# Substitutions in a minibinder against the Thoeris protein ThsB

The target is a bacterial Thoeris protein ThsB TIR-like domain-containing protein.

Target sequence: MADKKTVFIAFAMEDERDRDLFVGQRLNSRTPYEYTDMSVKEPYETQWKERVLARVRRSHGVIALISPSTVQAEGQLWEIECAVEEGKPLLGIFIKEQRIKPAVMGSAPCVAWTWKAVEDFIDGL

Starting binder sequence: LPKEPVLDFFNGLLENRDDPEKVRQFLEVTRRVFYSAEEIRRYLEDEGDFEEVKRLLEAYDRAQ

The two are predicted to dock like this:
């Protein structure tokens, strides 16, 4: 049982609490994965779009944490757009009650926040 | 926070209560996510489960 996959977590800054719980659920995982994101880096850096793209390119897949905040979250929307343009495996997880799939997700699935959905996605990377 | 993911998280903590390193990791997340034990109670309807989570969290706080 070795750590092998890196997943980029795309979320809106307003949803940091949900994101912290989401990545904390890794402690329950029998198939561990590593994660990355941009929220812990310098949010005021002028080359941020290029840095996001580079990090998404190095990732094996992308999970977008979808909420009502997503439609206005420029950073999160760019992160999702990068995943789509780079052809990375992409999964949306609804972290709030709203079940509106953002248009930027394209054909990528958006599903309820369950342990199985996350593990199935990771296993398919 | 949705109820089901919170319940799943704390069930994980309780299942791992005999592994001190895991317990510490779960409680670090708990402190980042939740403001108080009273907030956690709203998610954990089982009184015994809540009391055990509270006990573990209080012990964690004392060790800091």
């Amino acid at each position: 049982m070795a750590d092998k996959k890196t997943v980029f977590i795309a979320f809106a800054m307003e949803d940091e609490r949900d994101r912290d719980l989401f990545v904390g659920q890794r402690l329950n995982s029998r198939t561990p994965y590593e994660y990355t994101d941009m929220s812990v880096k310098e949010p005021y850096e002028t080359q941020w779009k290029e840095r996001v793209l580079a990090r998404v390119r190095r990732s094996h897949g992308v999970i977008a944490l979808i909420s009502p905040s997503t439609v206005q979250a420029e950073g999160q929307l760019w992160e999702i757009e990068c995943a789509v343009e780079e052809g990375k495996p992409l999964l949306g997880i609804f972290i709030k009650e709203q079940r509106i799939k953002p248009a930027v997700m394209g054909s990528a699935p958006c599903v309820a926040w369950t342990w199985k959905a996350v593990e199935d996605f990771i296993d398919g990377l | 926070l949705p109820k089901e993911p919170v319940l799943d998280f704390f069930n994980g903590l309780l299942e791992n209560r005999d592994d001190p390193e895991k317990v510490r990791q779960f409680l670090e997340v708990t402190r980042r996510v939740f403001y108080s034990a009273e907030e956690i109670r709203r998610y954990l309807e089982d009184e015994g489960d809540f009391e055990e989570v509270k006990r573990l969290l209080e012990a964690y706080d004392r060790a800091q």

Nothing here is measured: all structures and all effects on binding are computational predictions.

## Variant 1

With lysine in place of the binder's Arg32 and phenylalanine in place of Val33, predicted binding is far weaker than for the starting design, which remains the incumbent. Both original residues lie in helix 2 against the target's Asp20, and Val33 also meets Leu21 and makes a backbone hydrogen bond to Arg17. The variant cannot be placed reliably on the target. A phenyl ring may be too large for the valine's space, although the lysine could also contribute.

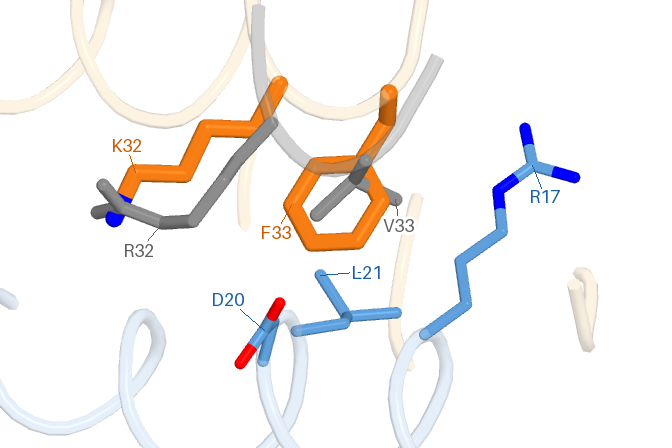
Phe33 and Lys32 by the target's Arg17, Asp20 and Leu21, with old side chains gray, new ones orange and target residues blue. Dashes in these pictures mark polar contacts in a single prediction; only those that persist from model to model count as bonds in the text.

## Variant 2

Asparagine in place of Phe26 and aspartate in place of Phe34 give a far looser predicted grip. In the incumbent, Phe26 of helix 2 rests against the target's Leu27 and Asn28, while Phe34, in a loop, only grazes Arg17. No dependable bound arrangement emerges. Exchanging two aromatic rings for small polar groups may cost packing at the interface or within the binder.

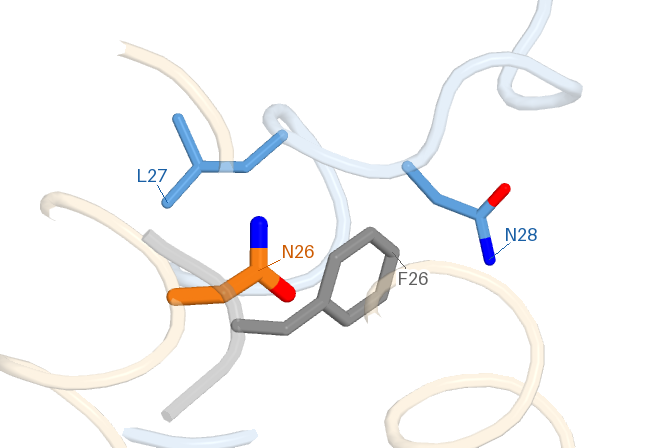
Asparagine in place of Phe26, with the target's Leu27 and Asn28.

## Variant 3

Asparagine in place of Lys22, with tyrosine in place of Phe26, makes little difference to predicted complex formation, and the incumbent stays. Position 22, in helix 2, loses its hydrogen bond to the backbone of the target's Leu27. Tyr26 keeps a ring against that leucine and forms hydrogen bonds to its backbone and to Asn28, so gain and loss may cancel.

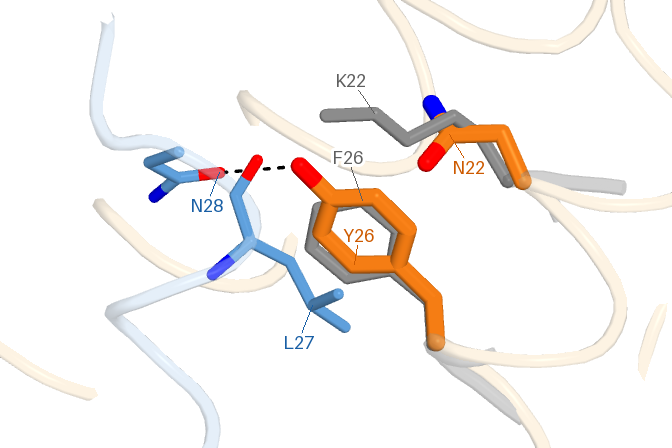
Tyr26 and Asn22 with the target's Leu27 and Asn28.

## Variant 4

With asparagine in place of Asp8 and histidine in place of Phe26, the binder is expected to associate about as readily as the incumbent, which is retained. Asn8, in helix 1, preserves hydrogen bonds to the target's Gln25 and Asn28 and adds another to Asn28. His26 lies against Leu27 and also hydrogen-bonds to Asn28. Position 26 appears to accept various rings, but extra polar bonds bring no evident benefit, perhaps because they merely replace bonds to water.

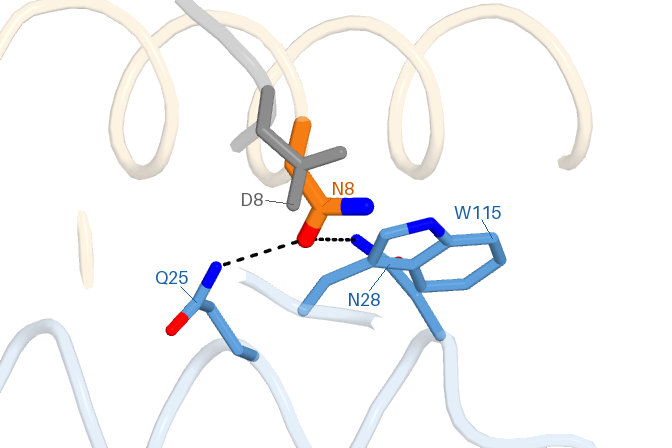
Asparagine in place of Asp8, with the target's Gln25, Asn28 and Trp115.

## Variant 5

With tyrosine in place of Leu1 and histidine in place of the binder's Gln25, the modelled grip loosens. The N-terminal leucine touches the target's Arg17, Asp18 and Leu21, whereas tyrosine reaches only the latter two. His25, in helix 2, maintains contact with Leu27. New polar links elsewhere, including a salt bridge from Arg32 to the target's Asp20, do not compensate. Either ring may fit less well than the flexible side chain it replaces.

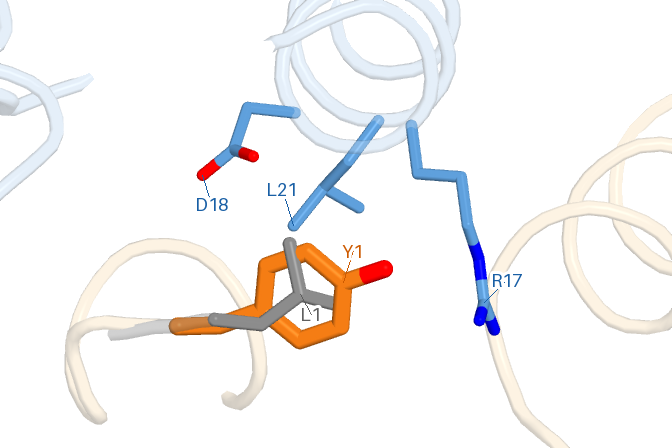
Tyrosine in place of Leu1, with the target's Arg17, Asp18 and Leu21.

## Variant 6

Following substitution of serine in place of Pro2 and aspartate in place of Glu39, predicted binding is about as strong as before, and neither is adopted. In the N-terminal loop, position 2 trades contact with the target's Trp113 for a hydrogen bond to the backbone of Ile95. In helix 3, the shorter Asp39 still forms the salt bridge with the target's Arg17, suggesting that either acid serves.

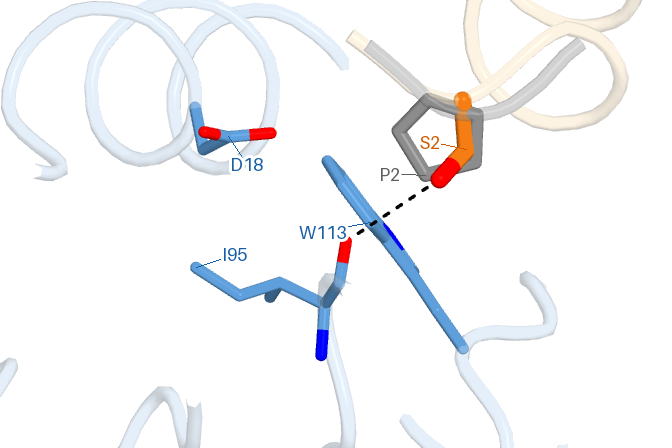
Serine in place of Pro2, with the target's Asp18, Ile95 and Trp113.

## Variant 7

The variant with threonine in place of Gln25 and isoleucine in place of Val29 has a far looser predicted grip. The contacts do not explain this: the two helix 2 positions still meet the target's Leu27 and Gly24, respectively, and Arg32 gains a salt bridge to Asp20. Glycine lets a partner helix approach closely, so one extra carbon may crowd it. Threonine also favors helices less than glutamine does.

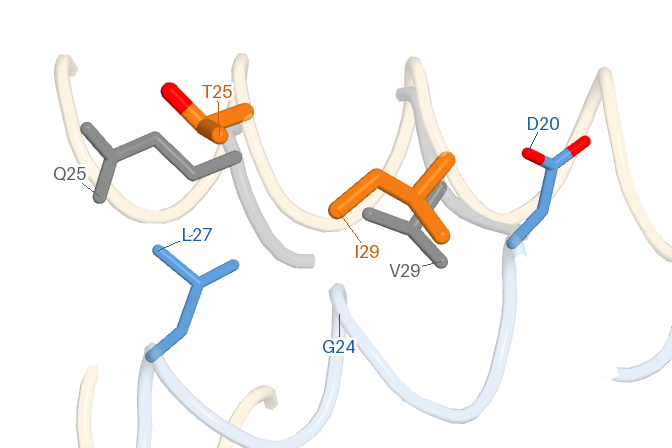
Ile29 and Thr25 with the target's Asp20, Gly24 and Leu27.

## Variant 8

Tyrosine in place of Phe34, with methionine in place of Tyr35, brings a predicted loss in complex formation. Both loop positions only brush the target's Arg17 before and after, and Val33 gains side contact with that arginine. These contacts offer no clear cause; the original rings may help shape the loop between helices 2 and 3.

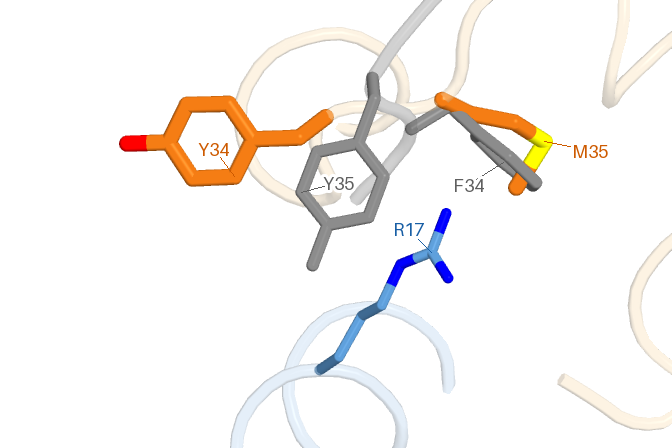
Tyr34 and Met35 with the target's Arg17.

## Variant 9

With histidine in place of Phe9 and glutamate in place of Lys54, the binder is predicted to associate more readily, and this variant becomes the incumbent. Phe9, in helix 1, touches the target's Leu21 and Gly24, while histidine retains only Leu21. Position 54, in helix 4, has no persistent target contact with either charge. No new interaction at these positions explains the gain. The smaller, more polar ring may settle better, or the charge reversal may act indirectly.

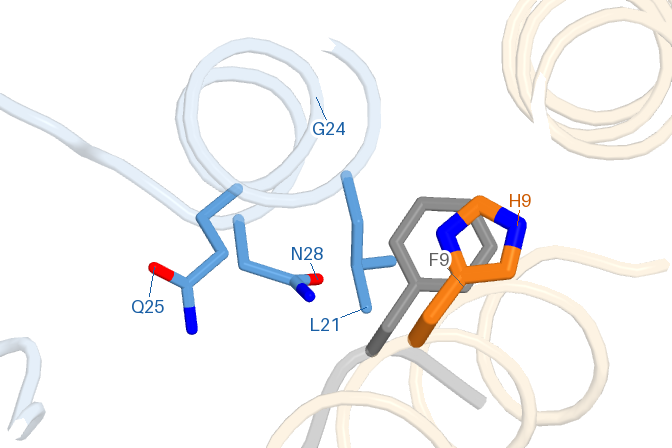
Histidine in place of Phe9, with the target's Leu21, Gly24, Gln25 and Asn28.

## Variant 10

With aspartate in place of Pro5 and glutamate in place of Tyr35, the modelled grip loosens greatly. In the incumbent, Pro5 of helix 1 nestles against the target's Leu21 and Trp113, and Tyr35 leans on Arg17. Asp5 keeps Trp113 and hydrogen-bonds to the target's Gln25 but loses Leu21. Glu35 fails to engage Arg17 despite their opposite charges. Both losses of packing are plausible causes.

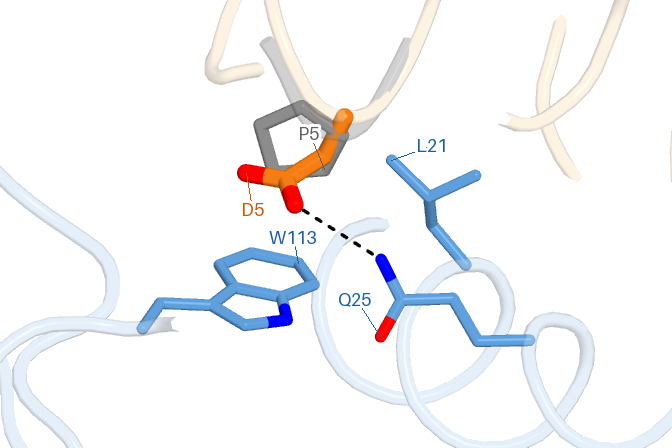
Aspartate in place of Pro5, with the target's Leu21, Gln25 and Trp113.

## Variant 11

Following substitution of asparagine in place of Pro5 and tryptophan in place of Gln25, the binder is predicted to bind far more weakly. Like aspartate, Asn5 stays on the target's Trp113 and exchanges Leu21 for a hydrogen bond to the target's Gln25. Trp25 still touches Leu27, but Lys22 loses its bond to that residue's backbone. The recurrence suggests that position 5 prefers proline to a polar group, though the bulky tryptophan may share responsibility.

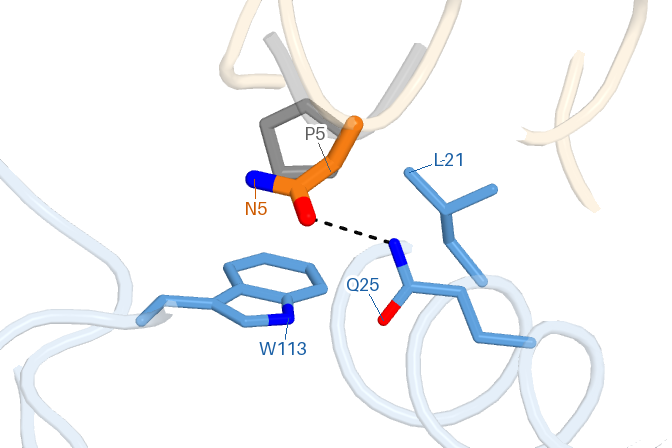
Asparagine in place of Pro5, with the target's Leu21, Gln25 and Trp113.

## Variant 12

Leucine in place of Pro2 and leucine in place of Ala37 give a tighter predicted grip, and both pass into the new incumbent. Whereas Pro2 touches the target's Trp113, Leu2 extends along the loop formed by Ile95, Lys96 and Glu97. A nonpolar side chain can pack against isoleucine and the hydrocarbon stems of charged residues, which probably helps here. Position 37, in helix 3, stays clear of the target, although leucine there could stabilize the binder.

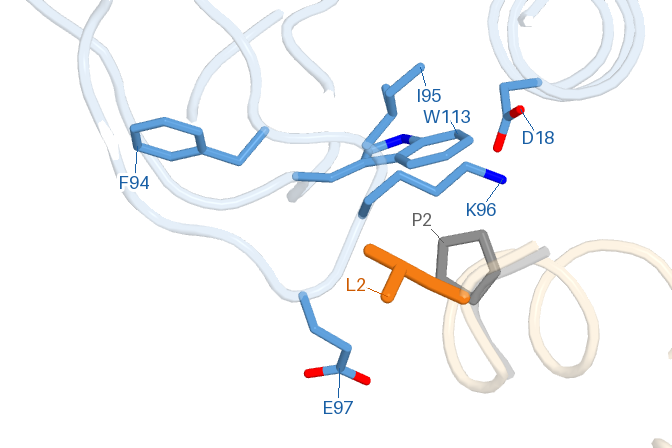
Leucine in place of Pro2, with the target's Asp18, Phe94 to Glu97 and Trp113.

## Variant 13

Glutamine in place of Leu2, with aspartate in place of Glu39, brings a predicted loss in complex formation. Gln2 hydrogen-bonds to the backbone of the target's Phe94 and Ile95 and still touches Ile95, but gives up Lys96 and Glu97. Asp39 preserves the Arg17 salt bridge, as in variant 6. Position 2 is therefore the likelier cause, with polar bonds apparently a poor exchange for leucine's broader packing.

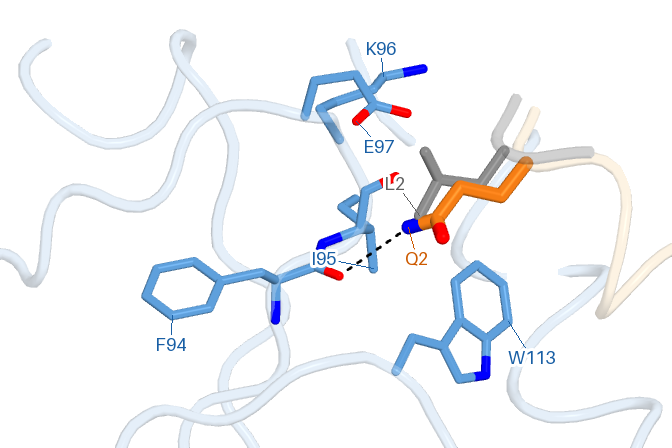
Glutamine in place of Leu2, with the target's Phe94 to Glu97 and Trp113.

## Variant 14

With phenylalanine in place of Leu2 and valine in place of Glu39, the binder is expected to associate less readily. Phe2 covers the same target loop as leucine, but Val39 cannot form the salt bridge to Arg17. Leu1 also slips off that arginine, while Pro5 gains contact with Leu21. The weaker hold on Arg17 is a reasonable explanation, though the ring at position 2 may contribute.

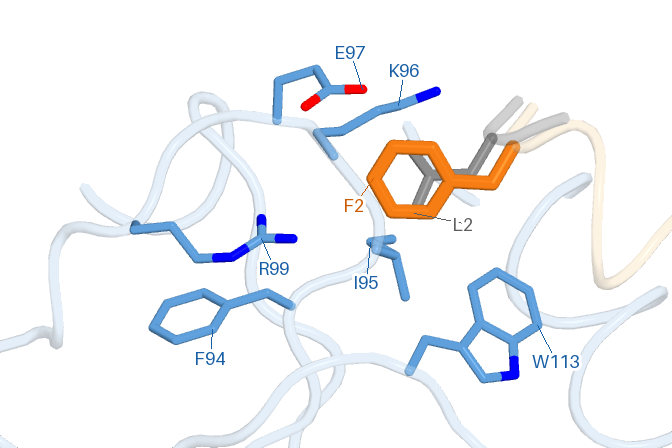
Phenylalanine in place of Leu2, with the target's Phe94 to Glu97, Arg99 and Trp113.

## Variant 15

With asparagine in place of Leu1 and phenylalanine in place of Val29, the modelled grip loosens drastically. The incumbent holds Leu1 against the target's Arg17 and Asp18, and Val29 against Gly24, but the variant's position on the target is uncertain. As in variant 7, a larger residue opposite the glycine accompanies a large loss, which suggests crowding. The polar Asn1 may add to it.

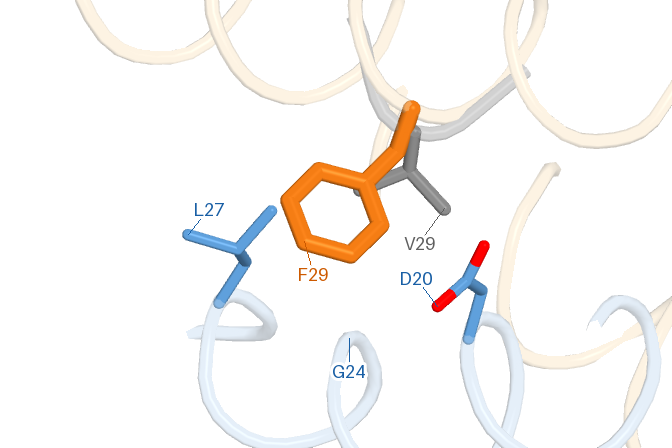
Phenylalanine in place of Val29, with the target's Asp20, Gly24 and Leu27.

## Variant 16

Following substitution of methionine in place of Leu1 and glutamate in place of Asp8, predicted binding is stronger, and this variant becomes the incumbent. Met1 keeps the contacts with the target's Arg17 and Asp18. In the previous incumbent, Asp8 makes only a backbone hydrogen bond with Asn28; the longer Glu8 bonds to the target's Gln25 instead. Glutamate's reach and helix preference may help, as may methionine's flexibility, but their contributions cannot be separated.

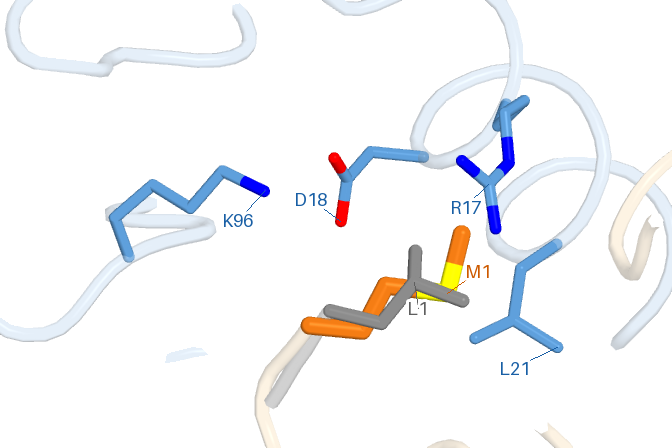
Methionine in place of Leu1, with the target's Arg17, Asp18, Leu21 and Lys96.

## Variant 17

With leucine in place of Lys22 and aspartate in place of Glu39, the predicted grip is scarcely tighter or looser, and the incumbent stands. Leu22 only skims the target's Leu27, forfeiting the hydrogen bond to its backbone. Asp39 again pairs with Arg17, and Met1 gains contact with Leu21. Together with variant 3, this suggests that the lysine's bond is dispensable.

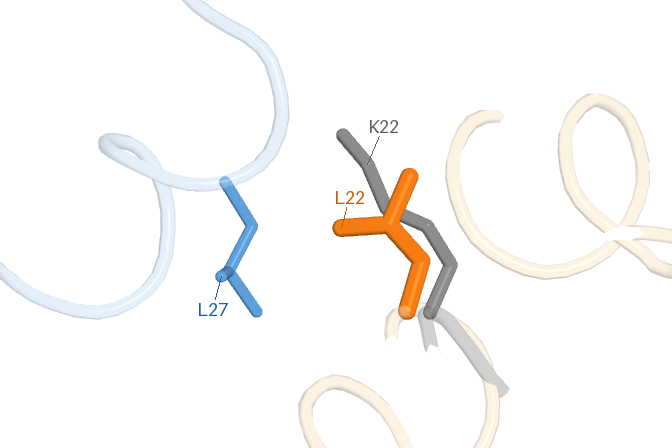
Leucine in place of Lys22, with the target's Leu27.

## Variant 18

Tyrosine in place of Pro5, with valine in place of His9, brings a large predicted loss in complex formation. Tyr5 stays against the target's Trp113 and hydrogen-bonds to its backbone, while Val9 still meets Leu21. Met1 gains contact with Leu21, but Glu8 loses its bond to the target's Gln25. Helix 1 may sit differently without the compact, rigid proline, although valine, a weak helix former, could also disturb it.

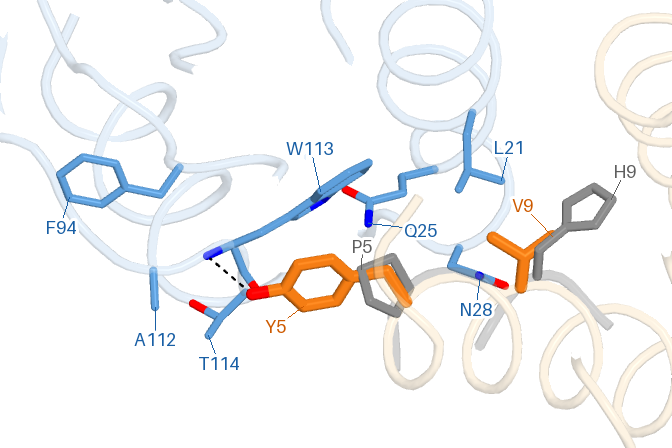
Tyr5 and Val9 with the target's Leu21, Gln25, Asn28, Phe94 and Ala112 to Thr114.

## The resulting design

The best design overall is variant 16, which also inherits the substitutions of variants 9 and 12. It differs from the start by Met1, Leu2, Glu8, His9, Leu37 and Glu54. Its predicted binding is far stronger than that of the starting design, and its interface is modelled with confidence.

Final binder sequence: MLKEPVLEHFNGLLENRDDPEKVRQFLEVTRRVFYSLEEIRRYLEDEGDFEEVERLLEAYDRAQ

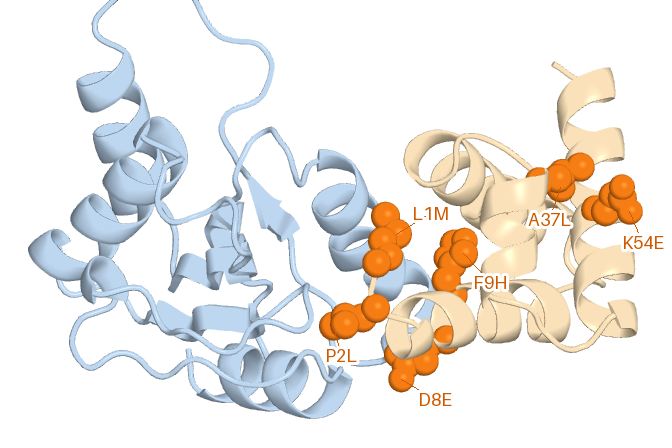
The final complex, with the target pale blue, the binder pale orange and side chains that differ from the start as orange spheres.

## What the target asks of a binder

The predictions favor a close fit along the target's helical surface from Arg17 to Asn28. On binder helix 2, this means small valines at position 29, opposite Gly24, and position 33, against Asp20 and Leu21. Arg32 lies beside Asp20, and the binder's Gln25 and a ring at position 26 cover Leu27. Position 22 seems permissive. The target's Arg17 is best served by an acid at position 39, with Phe34 and Tyr35 retained nearby.

At the N-terminal end, the predictions favor flexible, nonpolar side chains: methionine at position 1, against Arg17 and Asp18, and leucine at position 2, against Ile95 to Glu97 and Trp113. Helix 1 does best with Pro5 on Trp113, Glu8 reaching the target's Gln25, and His9 on Leu21.

The changes to avoid are enlarging positions 29 or 33, replacing Pro5 or the binder's Gln25, removing the acid at position 39, and trading nonpolar packing for hydrogen bonds. Since every variant pairs two substitutions, these preferences are inferences, firmest where a pattern recurs with different partners.